# Side-chain substitutions in a minibinder against an SCP2 domain-containing protein

The target was an SCP2 domain-containing protein, modelled with the sequence: MAVTTVQEVFARMPDLDPSKVQGLDAVIVFELSGEGGGEWTLTVEDSKIKVEEGTADSPSMTLSMDGQDFVAMSNGELNATSAFMQGKIKISGDMSLAMRLQSILT

The starting design was a helical minibinder of 71 residues: PSPEEREIRRLKEMILALLVFGLIGIYIRYPIAAEEGGEEAEEAVERDLRELRREIRRLQRRLREAERRAQ

Predicted structure:
Amino acid sequence: MAVTTVQEVFARMPDLDPSKVQGLDAVIVFELSGEGGGEWTLTVEDSKIKVEEGTADSPSMTLSMDGQDFVAMSNGELNATSAFMQGKIKISGDMSLAMRLQSILT
Amino acid sequence: PSPEEREIRRLKEMILALLVFGLIGIYIRYPIAAEEGGEEAEEAVERDLRELRREIRRLQRRLREAERRAQ
Repeated sequence: MAVTTVQEVFARMPDLDPSKVQGLDAVIVFELSGEGGGEWTLTVEDSKIKVEEGTADSPSMTLSMDGQDFVAMSNGELNATSAFMQGKIKISGDMSLAMRLQSILT
Repeated sequence: PSPEEREIRRLKEMILALLVFGLIGIYIRYPIAAEEGGEEAEEAVERDLRELRREIRRLQRRLREAERRAQ
């Protein structure tokens, strides 16, 4: 088990990989509920990823889920597709981001 | 909204969720595995990322099909 808390997950995100996020501008808010939860904002801008505690005024996307489930997914203990199908993940915001985000993984 | 439009929205939401968790895999799980877990831990993360990529590609195909049916 690599991480045990939501804060630990976000503290380990690297600050920069410009080749992976080129051309993406987005502000993603994570609303994590339950024990150890909170709000974190992931900013992708100018080929950088930055994470800060707290929320943002006009996010491109908001992702909401239980904080312990988020940790489990970060460790590979909970499958992301299964969690979405079970209703554990709530997403709102700019759906056009799907096309922009796919360059990160493909 | 039509049934096709709902399907398209749901497919986009699923793709977004999986892409966010791909970011977590690349930026959180893999560095930890490489620094602290050794080759078996790295292979497990890589296997999970390959599976995630396959799922995203499958959903993207379904999205394109749904978009063609809608117009």

The binder's first helix lay along a largely hydrophobic site that included target Phe30, Met61, Phe70, Phe84, Met95 and Leu101, while its second helix reached target Gln102 and Leu105. All structures and binding effects described here were computed, not measured.

Each candidate was made from the best design so far, termed the template, and replaced it only if predicted to bind better. Substitutions always refer to the binder.

## Leu23Tyr and Arg29Tyr

Binder Leu23 touched target Ile104, and Arg29 lay against target Ser74, Asn75 and Gly76. Introducing Leu23Tyr and Arg29Tyr decreased the predicted affinity. The candidate could not be placed reliably on the target, so no contacts explained the loss.

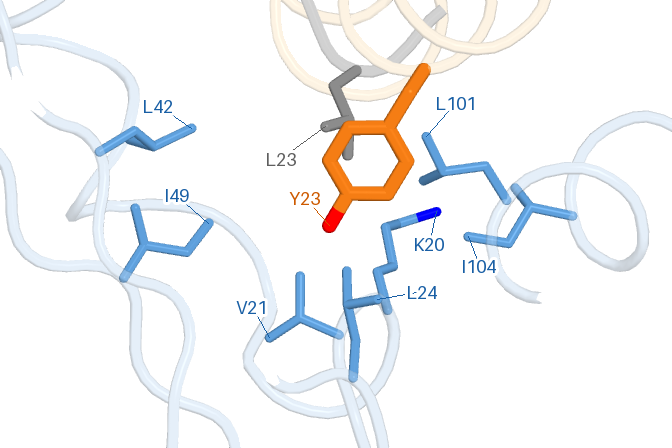
Leu23Tyr is shown with the old side chain gray, the new one orange and target residues, including Leu101 and Ile104, blue. The close-ups each come from a single predicted structure, whose polar contacts are dashed; only those that persist from model to model count as bonds in the text.

## Leu16Met and Ile28Val

Binder Leu16 contacted target Met61, Met95, Leu97 and Ala98, and binder Ile28 met target Val9 and Arg12. Next to the template, the Leu16Met/Ile28Val candidate was predicted to bind about equally well. Methionine traded target Met95 for Leu101, while valine touched target Val3 and Ser74 and made a backbone hydrogen bond to Arg12. These exchanges apparently balanced out.

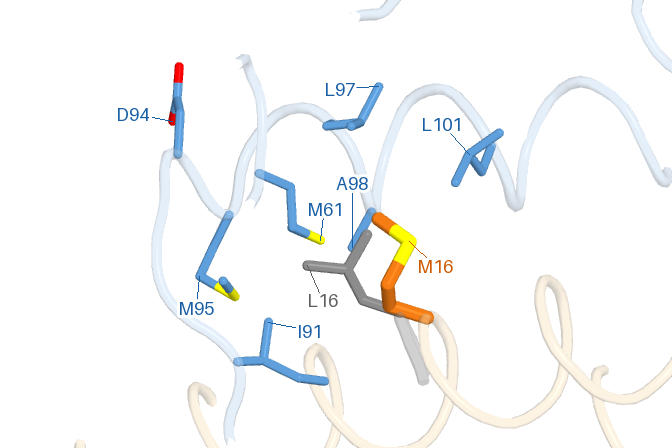
Leu16Met is shown with target Met61, Met95 and Leu101.

## Ala17Met and Ile56Val

Binder Ala17 touched target Ile89, and Ile56 only grazed target Leu105. The Ala17Met/Ile56Val candidate was predicted to bind about as well as the template. Methionine added target Ala80, Phe84 and Ile91, and valine reached target Thr106, but losses elsewhere on the first helix may have offset this packing.

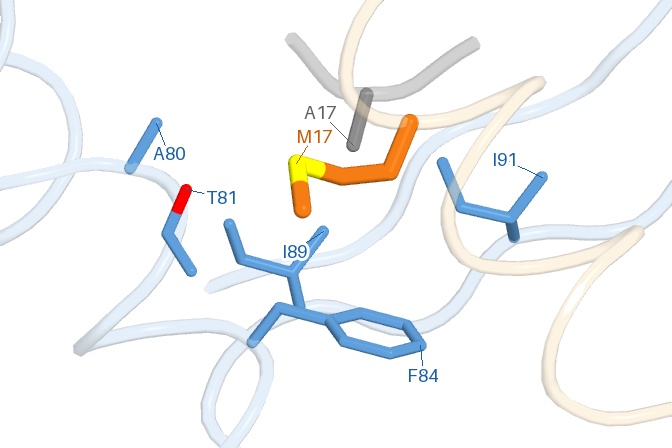
Ala17Met is shown with target Phe84, Ile89 and Ile91.

## Arg29Asn and Asp48Tyr

Binder Arg29 rested on target residues 74 to 76, whereas Asp48 had no stable partner. Upon Arg29Asn and Asp48Tyr, the modelled complex formed about as readily. Asparagine hydrogen-bonded to the backbone of target Ser74 and tyrosine covered target Gly76, perhaps jointly compensating for the arginine.

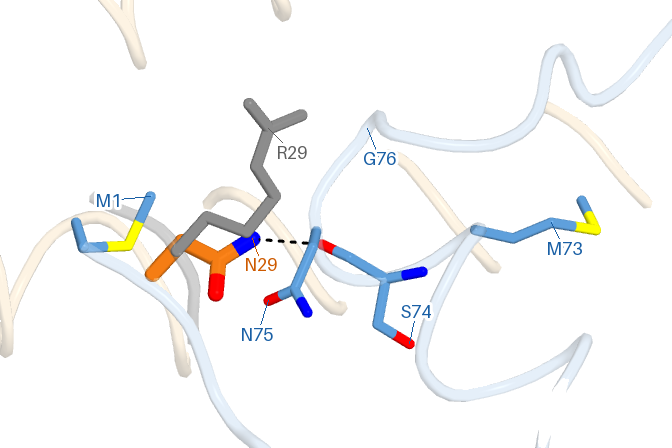
Arg29Asn is shown with target Ser74, Asn75 and Gly76.

## Phe21Trp and Leu23Ile

Binder Phe21 sat among target Met65, Phe70, Met73 and Ala80, with Leu23 against target Ile104. Phe21Trp and Leu23Ile essentially moved predicted binding in neither direction. Tryptophan lost target Met65 and isoleucine added target Leu101, suggesting a comparable hydrophobic fit.

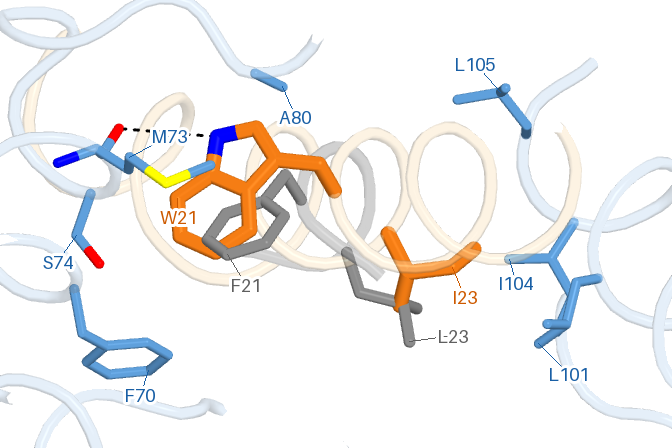
Phe21Trp and Leu23Ile are shown with target Phe70, Met73 and Ile104.

## Glu13Lys and Leu16Lys

Binder Glu13 lay on target Phe84 and Met95, and binder Leu16 occupied the patch around target Met95 and Ala98. The computed affinity conferred by Glu13Lys and Leu16Lys roughly equalled the template's. Lys13 kept only target Phe84. Lys16 touched target Met61, Ile91 and Met95 and hydrogen-bonded to the Gly93 backbone, so its long aliphatic stem probably stood in for leucine.

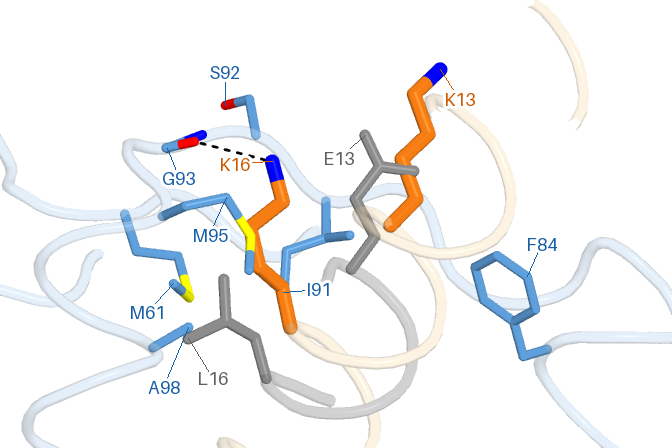
Glu13Lys and Leu16Lys are shown with target Phe84, Gly93 and Met95.

## Tyr27Phe and Ile32Val

Binder Tyr27 contacted target Pro14 and Lys20, and Ile32 touched target Arg12. Introducing Tyr27Phe and Ile32Val left the predicted affinity essentially unchanged. Phenylalanine lay against target Leu16 and Lys20, while valine made no lasting contact. Neither the hydroxyl nor the lost packing seemed essential in this template.

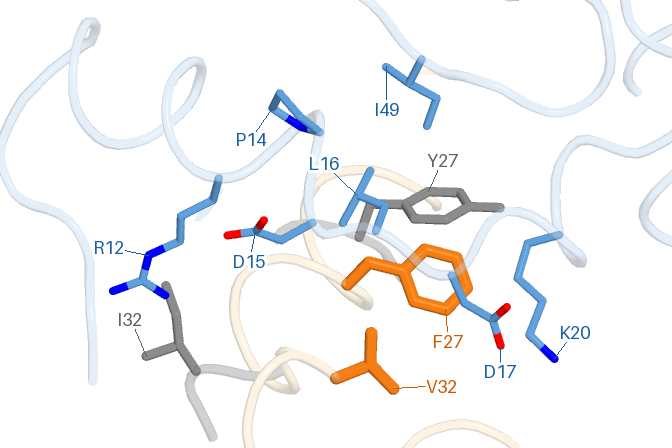
Tyr27Phe and Ile32Val are shown with target Arg12, Leu16 and Lys20.

## Glu13Arg and Ala17Ser

Binder Glu13 touched target Phe84 and Met95, and Ala17 met target Ile89. Next to the template, the Glu13Arg/Ala17Ser candidate was predicted to bind better, and it became the new template. Arginine retained target Phe84 and serine retained target Ile89, which did little to explain the gain. Repacking nearby may have contributed, as binder Leu16 reached target Gly93 and binder Phe21 reached target Leu78 and Asn79.

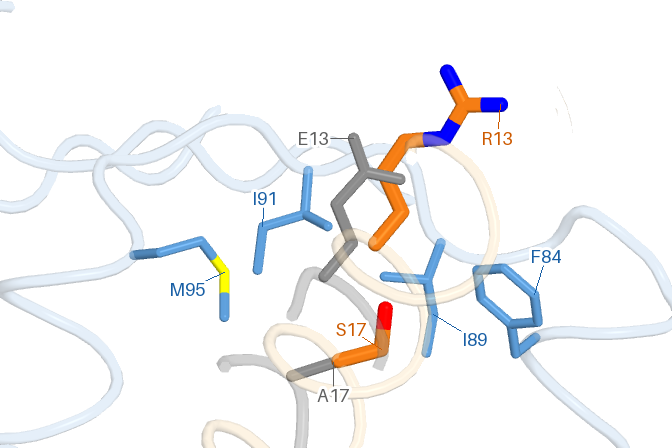
Glu13Arg and Ala17Ser are shown with target Phe84, Ile89 and Met95.

## Gly25Tyr and Tyr27Leu

Binder Gly25 lacked a stable partner, and Tyr27 now touched target Leu16 and Ile104. The Gly25Tyr/Tyr27Leu candidate was predicted to bind better, and both substitutions were carried forward. The binder shifted, placing Tyr25 on target Met73 and Ala80 and Leu27 on the target strand residue Leu42. The new seating may have matched the hydrophobic surface more closely, although neither substitution was tested alone.

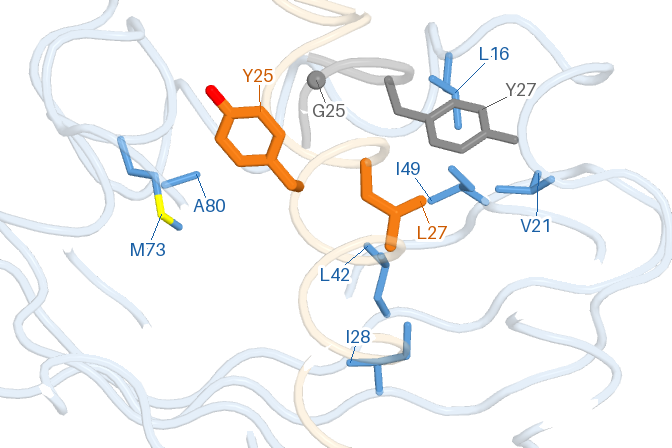
Gly25Tyr and Tyr27Leu are shown with target Leu42, Met73 and Ala80.

## Ser17Asp and Glu51Phe

Binder Ser17 lay against target Phe84 and Ile91, and Glu51 against target Thr81. Upon Ser17Asp and Glu51Phe, the modelled complex formed less readily. Phenylalanine preserved the contact with target Thr81, but aspartate kept only target Phe84. A carboxylate beside nonpolar residues was probably costly to desolvate.

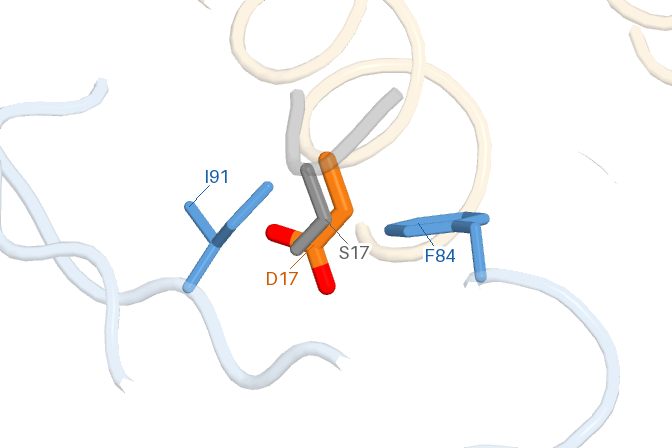
Ser17Asp is shown with target Phe84 and Ile91.

## Leu18Asp and Pro31Arg

Binder Leu18 touched target Phe84, and Pro31 met target Arg12 and Leu16. Leu18Asp and Pro31Arg pushed predicted binding sharply downward. In a shifted pose, aspartate hydrogen-bonded to target Thr81 and arginine to the backbone of target Asp15. These polar bonds apparently could not repay the disturbed packing, as binder positions 17, 18 and 21 all left target Phe84.

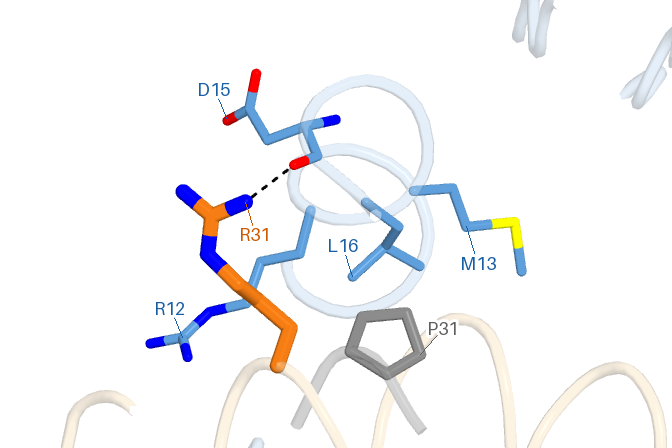
Pro31Arg is shown with target Arg12, Asp15 and Leu16.

## Ile26Trp and Gln60His

Binder Ile26 contacted target Leu16 and Lys20, and Gln60 hydrogen-bonded to target Gln102. The computed affinity conferred by Ile26Trp and Gln60His trailed far behind the template's. Tryptophan kept only target Lys20, histidine merely brushed target Gln102, and binder Leu19 lost target Ala98 and Leu101. The added bulk, the missing hydrogen bond or both could have been responsible.

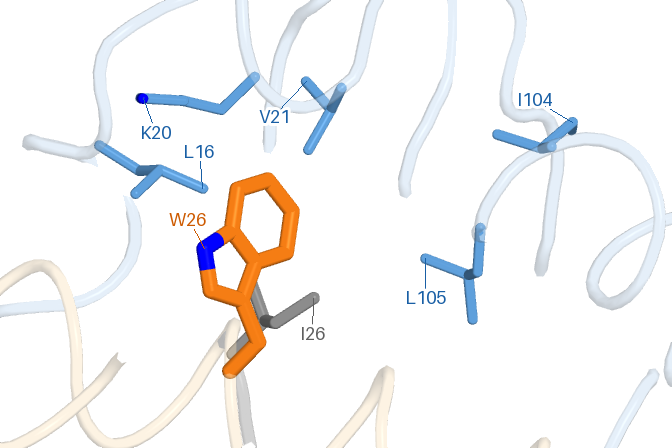
Ile26Trp is shown with target Leu16 and Lys20.

## Leu16Phe

Binder Leu16 touched target Gly93, Met95 and Ala98. Introducing Leu16Phe increased the predicted affinity, and this candidate became the template. The ring kept those partners and added target Asp94 and Leu101, probably filling the space between the target's loop and helix more completely. Here the gain could be assigned to a single substitution.

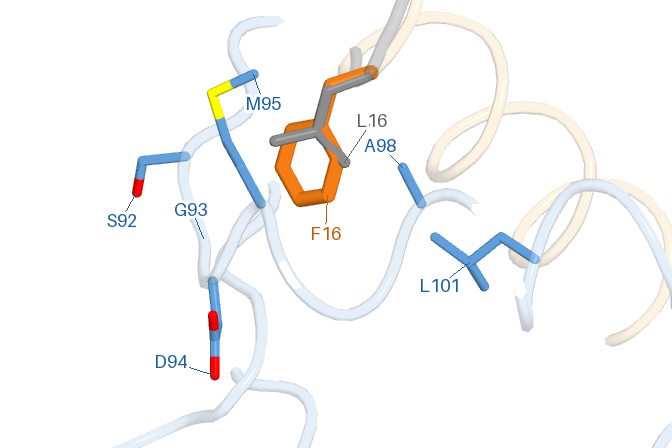
Leu16Phe is shown with target Asp94, Met95 and Leu101.

## Phe16Gln and Glu55Gln

Binder Phe16 spanned the patch from target Gly93 to Leu101, and Glu55 touched target Met85. Next to the template, the Phe16Gln/Glu55Gln candidate was predicted to bind worse. Gln55 added target Thr81, but Gln16 held only target Met95 and Ala98, making the loss of the ring the likelier cause.

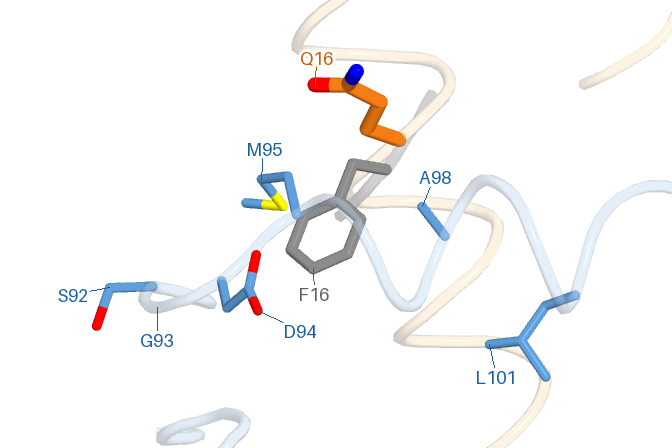
Phe16Gln is shown with target Met95, Ala98 and Leu101.

## Ile24Asn and Ile32Met

Binder Ile24 rested on the target strand residues Phe30 and Leu63, and Ile32 on target Val3, Arg12 and Ser74. The Ile24Asn/Ile32Met candidate was predicted to bind far worse. No dependable arrangement emerged from which to read contacts. Placing an amide against the hydrophobic strands was a plausible cause, though methionine may have contributed.

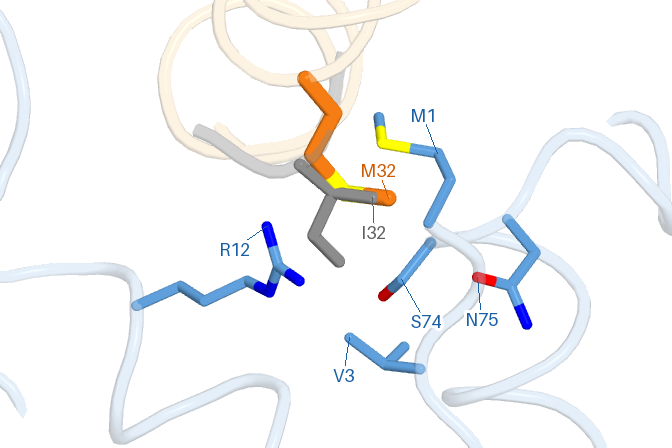
Ile32Met is shown with target Val3, Arg12 and Ser74.

## Phe21Ile and Tyr30Leu

Binder Phe21 contacted target Met73, Ala80, Phe84 and Ile89, and Tyr30 touched target Leu16 and Lys20. Upon Phe21Ile and Tyr30Leu, the modelled complex formed more readily, and both were retained. Isoleucine exchanged target Met73 for Ile91, while leucine kept the tyrosine's partners. The smaller side chains may have let the binder settle: its Phe16 gained target Ile91, its Leu18 gained target Met85 and its Glu51 hydrogen-bonded to target Asn79, although its Tyr25 lost contact.

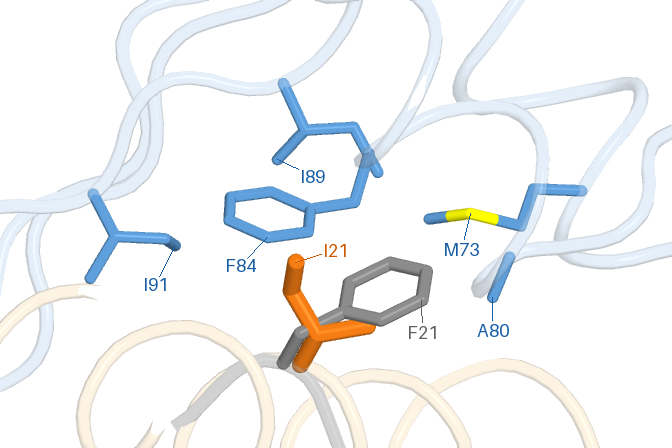
Phe21Ile is shown with target Phe84, Ile89 and Ile91.

## Phe16Asn and Ile21Glu

Binder Phe16 covered the patch from target Ile91 to Leu101, and Ile21 touched target Ala80, Phe84, Ile89 and Ile91. Phe16Asn and Ile21Glu drove predicted binding steeply downward. The binder moved, leaving asparagine scarcely in reach of target Met95 and Ala98, while glutamate touched target Ala80 and hydrogen-bonded to Thr81. The polar replacements had probably removed two hydrophobic anchors at once.

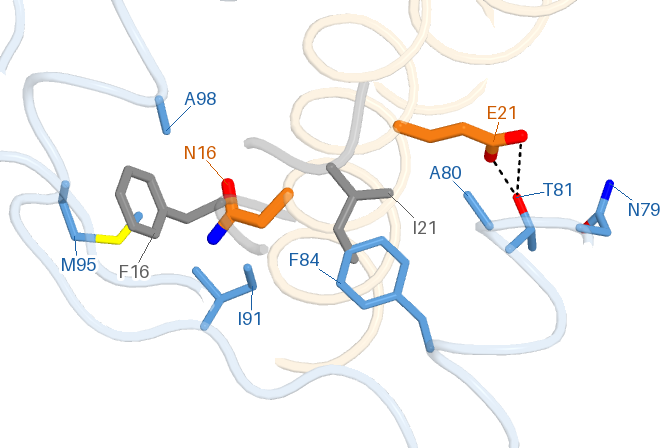
Phe16Asn and Ile21Glu are shown with target Ala80, Thr81 and Met95.

## Glu13Arg, Leu16Phe, Ala17Ser, Phe21Ile, Gly25Tyr, Tyr27Leu and Tyr30Leu together

The best design combined these seven substitutions. It had a confidently modelled interface and was predicted to bind far better than the starting design.

Its sequence was: PSPEEREIRRLKRMIFSLLVIGLIYILIRLPIAAEEGGEEAEEAVERDLRELRREIRRLQRRLREAERRAQ

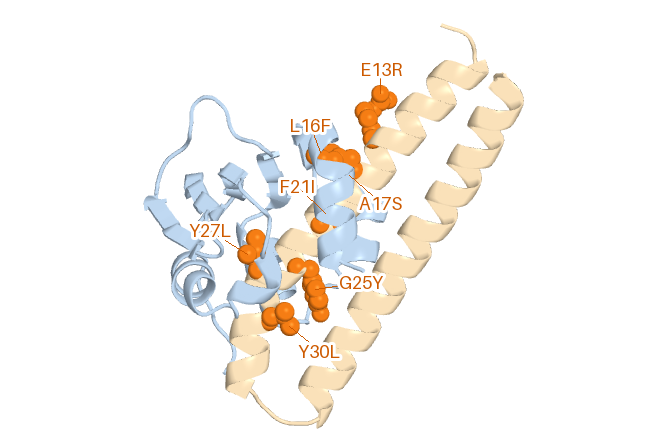
The final complex is shown with the target pale blue, the binder pale orange and the substituted side chains as orange spheres.

The predictions favored a largely nonpolar first helix as the core of the interface. The clearest preference was for phenylalanine at binder position 16, against target Met95, Ala98 and Leu101. Paired substitutions pointed less directly to aliphatic side chains at binder positions 18 and 21 around target Phe84, at 24 against target Phe30 and Leu63, at 27 against target Leu42, and at 26 and 30 beside target Leu16. A small neutral residue suited position 17. Hydrogen bonds from binder Arg29, Glu51, Arg53 and Gln60 and a salt bridge from binder Glu35 to target Arg12 supplemented this core.

The predictions disfavored candidates with acidic residues at binder positions 17, 18 or 21, amides at 16 or 24, tyrosines at both 23 and 29, or tryptophan at 26 together with histidine at 60. Above all, they argued against giving up hydrophobic packing, even where new hydrogen bonds formed in its place.